# Fitting a nanobody to a STAS/SEC14 domain protein

The surface this nanobody covered was largely helical, a patch of phenylalanine, leucine and proline side chains with several glutamates around it. It belonged to a STAS/SEC14 domain-containing protein from Xanthomonadales. All structures here were modelled, and all binding effects were predicted from them rather than measured.

Target sequence: MSGADARAFHIEFGSTDYGLRAWVTGTNGTLETTLACWRAIADEVRRLSPSGLLVVDDMEGLPPPPEQLLVFVQSMRGQGMEAVRIAYVEKHAEQIPEVEFAGLLANEHGFVARVFADETDAVRWLRYGER

Starting nanobody: QVQLQESGGGLVQPGGSLRLSCAASGRTSGILAMSWFRQAPGKEREFVAVAFVSGGRTFYADSVQGRFTVSRDDAKNTVYLQMNSLKPEDTAVYYCAILVREGADRVKLYWGQGTQVTVSS

Numbering runs sequentially along each chain, without an antibody scheme. A script chose the changes, and each variant was compared with its parent, the best design up to that point.

## Around the target's Phe101

The predicted effect of S35W+F52Y on binding was strongly unfavorable. In the parent, Ser35 in CDR1 touched the target's Phe101, while Phe52 in CDR2 lay against its Pro97, Glu98 and Phe101. The variant could not be placed reliably on the target. Crowding was plausible, but neither change was isolated.

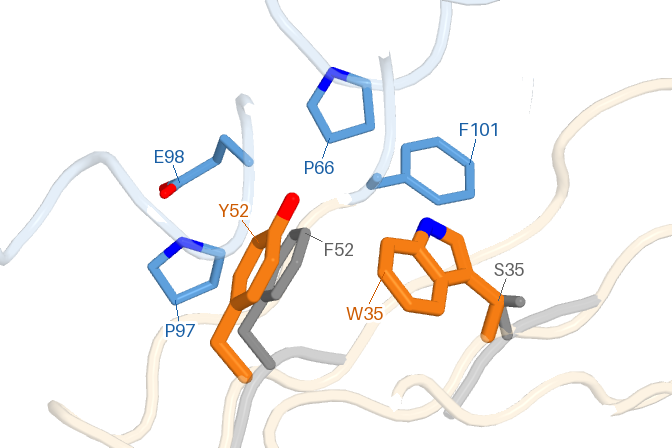
S35W+F52Y near target Pro97, Glu98 and Phe101, with old side chains gray, new ones orange and target residues blue. Throughout, dashed lines are the polar contacts of just the one model drawn; the description keeps to bonds found in a majority of the models.

For L99F+V107Y, in CDR3, the prediction was much worse. Both rings kept their predecessors' contacts, and Phe99 added the target's Glu100. However, binder Ser35 left target Phe101, and binder Arg101 lost its salt bridge to Glu100, suggesting that the extra bulk displaced useful neighbors.

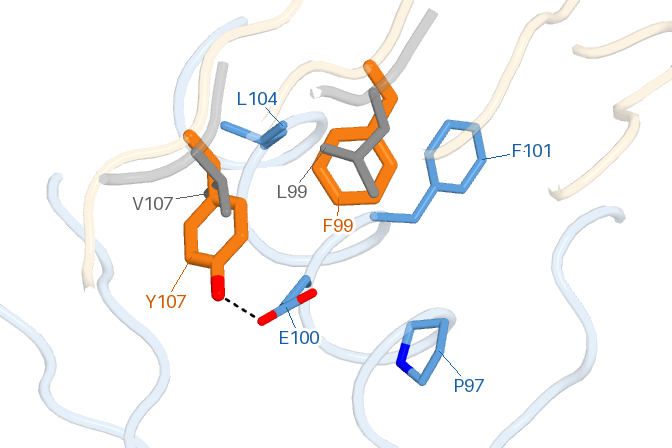
L99F+V107Y beside target Glu100, Phe101 and Leu104.

Against the parent, R106Q+K108S was a computed gain, and both CDR3 changes were carried forward. Arg106 had made no lasting contact, and Gln106 only grazed the target's Arg114. Position 108 brushed target Leu104 before and after, while binder Asp105 gained contact with target Phe116. Shedding two positive charges may have eased the loop's approach to Arg114, though neither change could be credited alone.

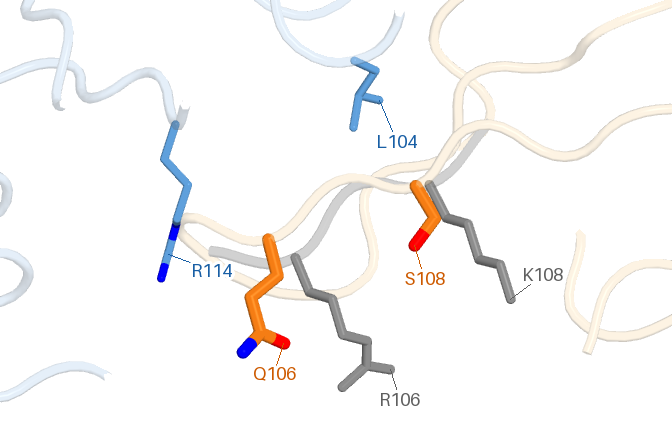
R106Q+K108S with target Leu104 and Arg114.

L99M had a favorable predicted effect and joined the parent. Leu99 had touched the target's Phe101 and Leu104, and Met99 also reached Pro97 and Glu100. Methionine's flexible, unbranched chain probably followed the helix more closely. That apparently outweighed losses elsewhere, as binder Phe37, Arg45 and Leu109 parted from target Leu70, Gln74 and Phe101, respectively.

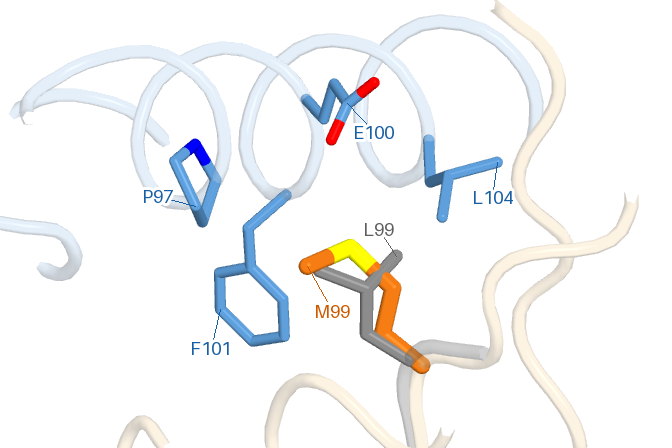
L99M among target Pro97, Glu100, Phe101 and Leu104.

## The CDRs facing Pro97, Glu98 and Glu100

R57S+R101G was predicted to bind worse. Arg57 in CDR2 and Arg101 in CDR3 had formed salt bridges with the target's Glu98 and Glu100. Their small, neutral replacements made no consistent contact, so lost charge pairing was the likely cost.

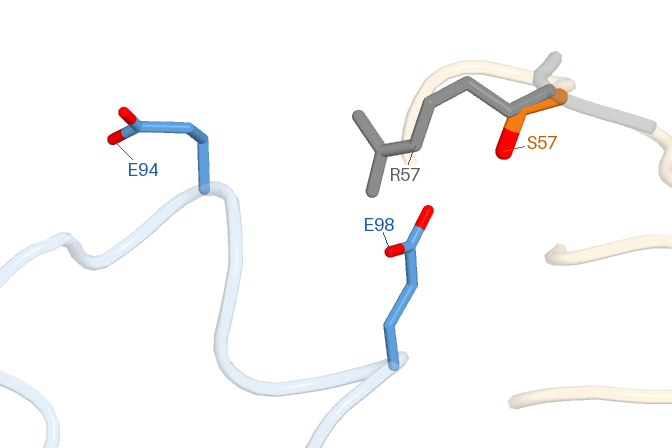
R57S near target Glu94 and Glu98.

The computed outcome for F52K was a large loss. Phe52 had covered the target's Pro97, Glu98 and Phe101, but with lysine no dependable binding arrangement emerged. Despite the nearby glutamate, this site seemed to favor a nonpolar ring over a positive charge.

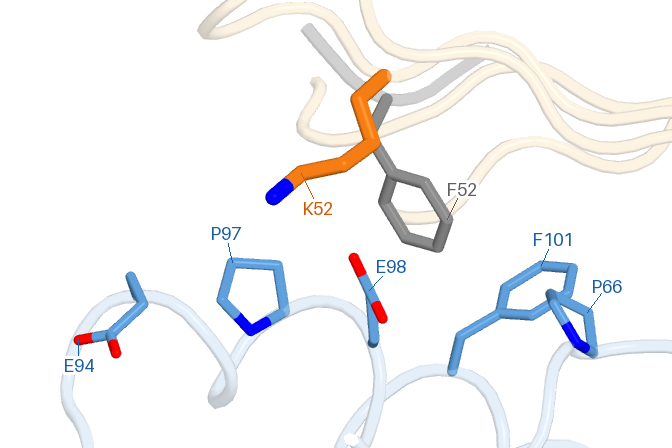
F52K laid onto the parent's pose, near target Pro97, Glu98 and Phe101.

The modelled effect of F52A+V107D was also very unfavorable. Ala52 retained only the target's Pro97. Asp107 gave up valine's contacts with target Glu100 and Leu104 and merely skimmed Arg114, and the whole nanobody shifted. Removing a ring and placing an acid near Glu100 could both have contributed.

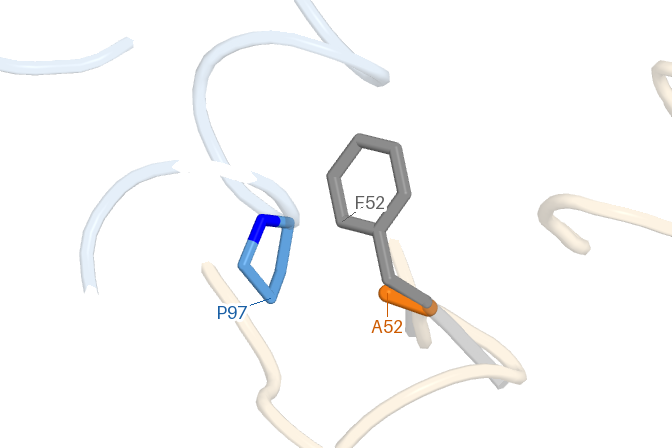
F52A beside target Pro97, with the parent laid onto the new pose.

For F52A+V107K, the prediction was again far worse. Ala52 had no stable partner. Lys107 formed a salt bridge with the target's Glu100 but left Leu104, and binder Arg101 lost its own bridge to Glu100. The variant had thus swapped one ion pair for another while giving up nonpolar contact.

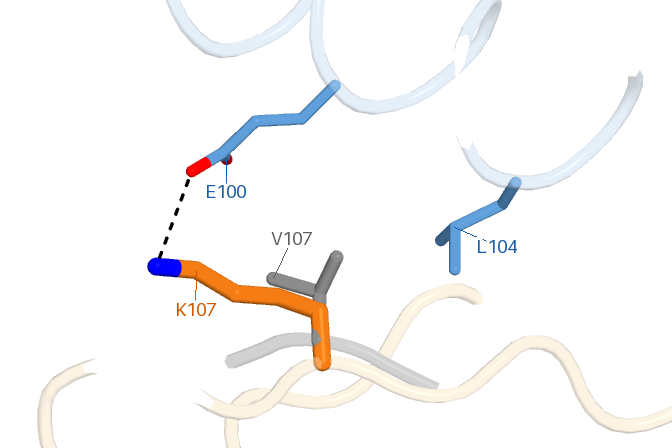
V107K with target Glu100 and Leu104.

Compared with the parent, F52Y+F59A was a heavy predicted loss. Tyr52 kept the target's Pro97 and Glu98 but missed Phe101. Binder Phe59 had spanned target Pro65, Pro66 and Glu98, whereas alanine reached only Pro66. Aromatic faces pack well against proline, so thinner CDR2 packing was a reasonable explanation, though each change's share was unknown.

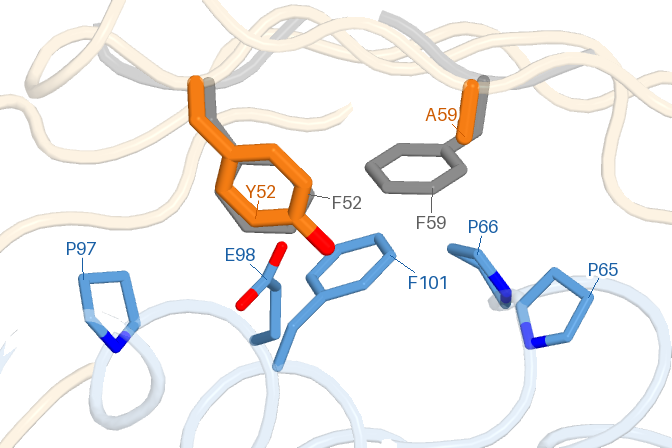
F52Y+F59A with target Pro65, Pro66, Pro97, Glu98 and Phe101.

## Along the helix to Leu104

V107Y alone had an unfavorable computed effect. Valine had touched the target's Glu100 and Leu104, but tyrosine kept only Glu100, and binder Arg101 lost its salt bridge there. The same bridge had vanished in L99F+V107Y, suggesting that the tyrosine interfered with it.

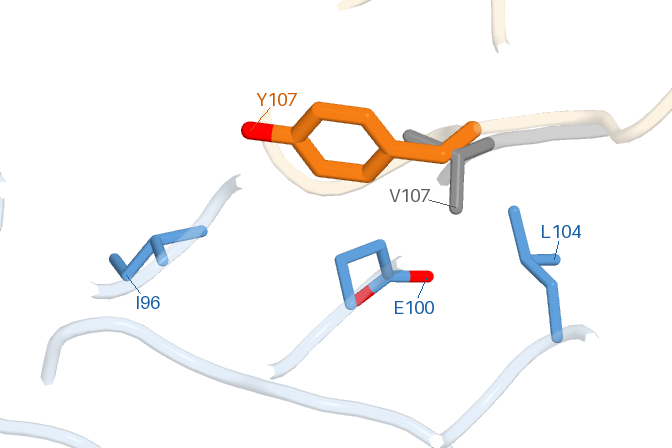
V107Y near target Ile96, Glu100 and Leu104.

M99K was predicted to be far worse. Met99 had nestled among the target's Pro97, Glu100, Phe101 and Leu104, while the lysine variant yielded no convincing complex. Lysine is similarly long and flexible, so the likely problem was burying its charge.

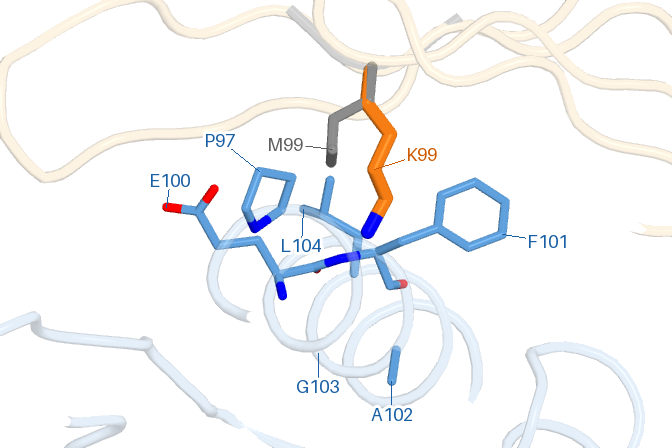
M99K laid onto the parent's pose, near target Pro97, Glu100, Phe101 and Leu104.

The modelled outcome for S35Y+R57K was a steep loss. Tyr35 still touched the target's Phe101, but binder Val50 and Phe52 no longer did, as though the larger residue had wedged them away. Lys57 kept arginine's charge without keeping its salt bridge to target Glu98. Either disruption could have mattered.

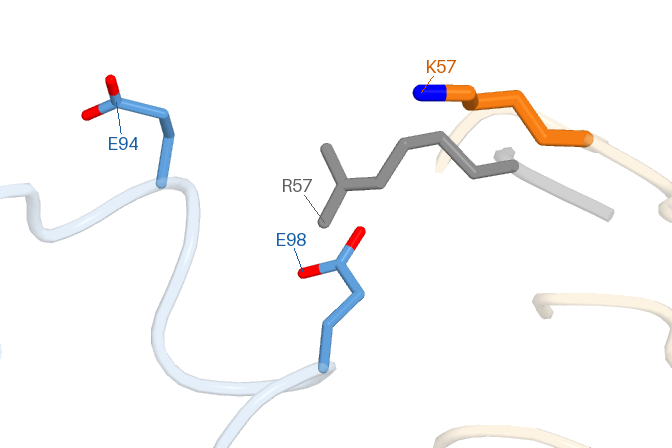
R57K near target Glu94 and Glu98.

The predicted effect of L109Y, late in CDR3, was strongly unfavorable. Tyrosine preserved leucine's contact with target Leu104 and added hydrogen bonds to the backbone of Glu100 and Leu104. Framework contacts also appeared, including a salt bridge from Arg45 to target Glu108. Yet binder Phe59 left target Glu98, and binder Asp62 lost its backbone hydrogen bond with target Glu67. Accommodating the ring may have spoiled the wider fit, though the contacts alone did not explain so large a drop.

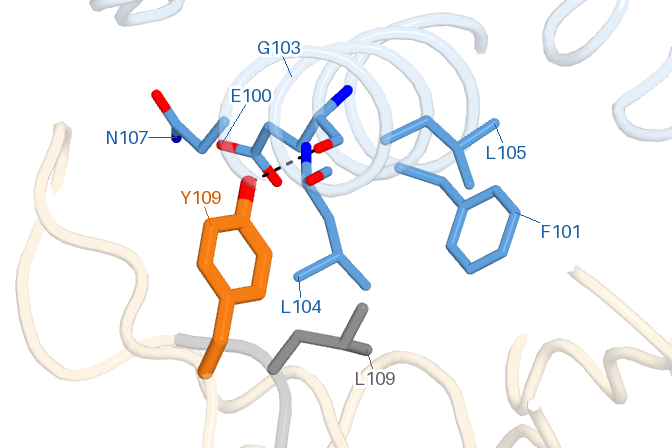
L109Y beside target Glu100, Phe101 and Leu104.

## The CDR3 tip and the flanks of the interface

For D105E, the prediction was essentially unchanged, and the parent stayed. Both acids rested against the target's Phe116. The longer glutamate also approached the like-charged target Asp121, without an evident net penalty.

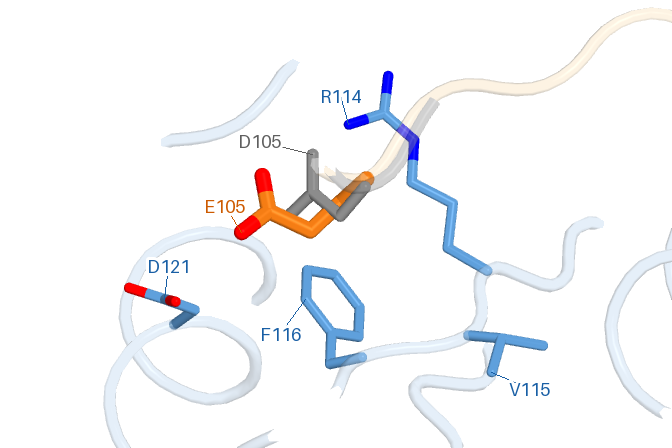
D105E with target Arg114, Phe116 and Asp121.

Relative to the parent, F59L+L109Y was a large computed loss. Leu59 held the target's Pro66 but gave up Pro65 and Glu98. Tyr109 made the same backbone hydrogen bonds as before and touched target Gly103 as well as Leu104, while binder Met99 lost target Pro97. Since L109Y had fared badly alone, the cost of F59L remained unclear.

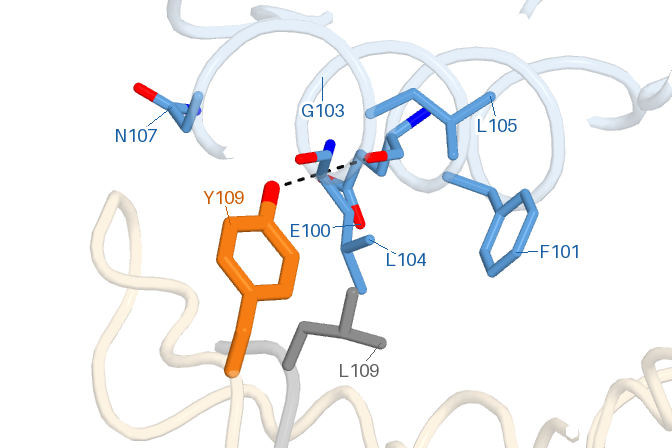
L109Y near target Glu100, Gly103 and Leu104.

A104D+D105G had a roughly neutral predicted effect and was not kept. Binder position 104 made no persistent contact in either form. Gly105 let go of the target's Phe116, while binder Gln106 settled against target Arg114, suggesting that the Phe116 contact was dispensable or replaceable.

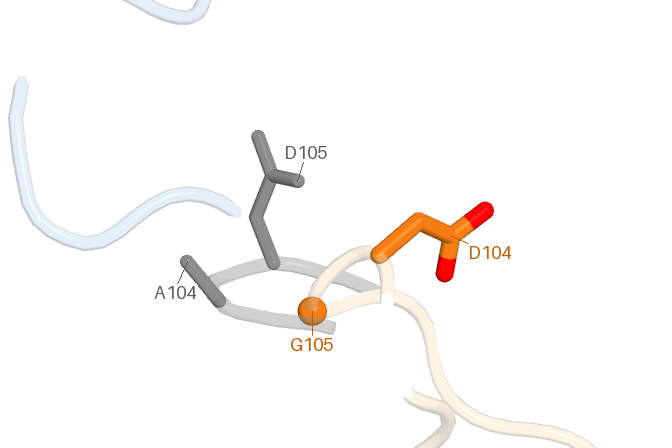
A104D+D105G, with the parent laid onto the new pose.

## The whole interface

The best design carried R106Q+K108S+L99M and was predicted to bind far better than the start, with a confidently modelled interface.

Final nanobody: QVQLQESGGGLVQPGGSLRLSCAASGRTSGILAMSWFRQAPGKEREFVAVAFVSGGRTFYADSVQGRFTVSRDDAKNTVYLQMNSLKPEDTAVYYCAIMVREGADQVSLYWGQGTQVTVSS

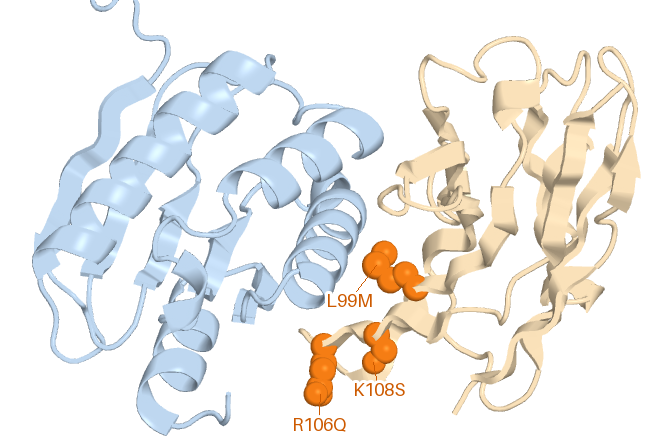
The final complex, with the target pale blue, the binder pale orange and R106Q+K108S+L99M as orange spheres.

The predictions favored a close, mostly nonpolar fit around the target's Phe101 and Leu104. On the binder, that meant flexible Met99, small Ser35 and aliphatic Val107 and Leu109, supported by framework Phe37. Binder Phe52 and Phe59 covered the target's prolines, while Arg57 and Arg101 paired with its Glu98 and Glu100. Neutral polar residues were favored as a pair at binder positions 106 and 108, and positions 104 and 105 tolerated the changes tried.

The same predictions argued against lysine at binder position 52 or 99, tyrosine at 107 or 109, and removing both bridging arginines. Variants that enlarged Ser35 or trimmed the CDR2 rings also fared poorly, although those changes always came paired with another. New hydrogen bonds or salt bridges brought no predicted benefit when they came at the expense of the existing fit.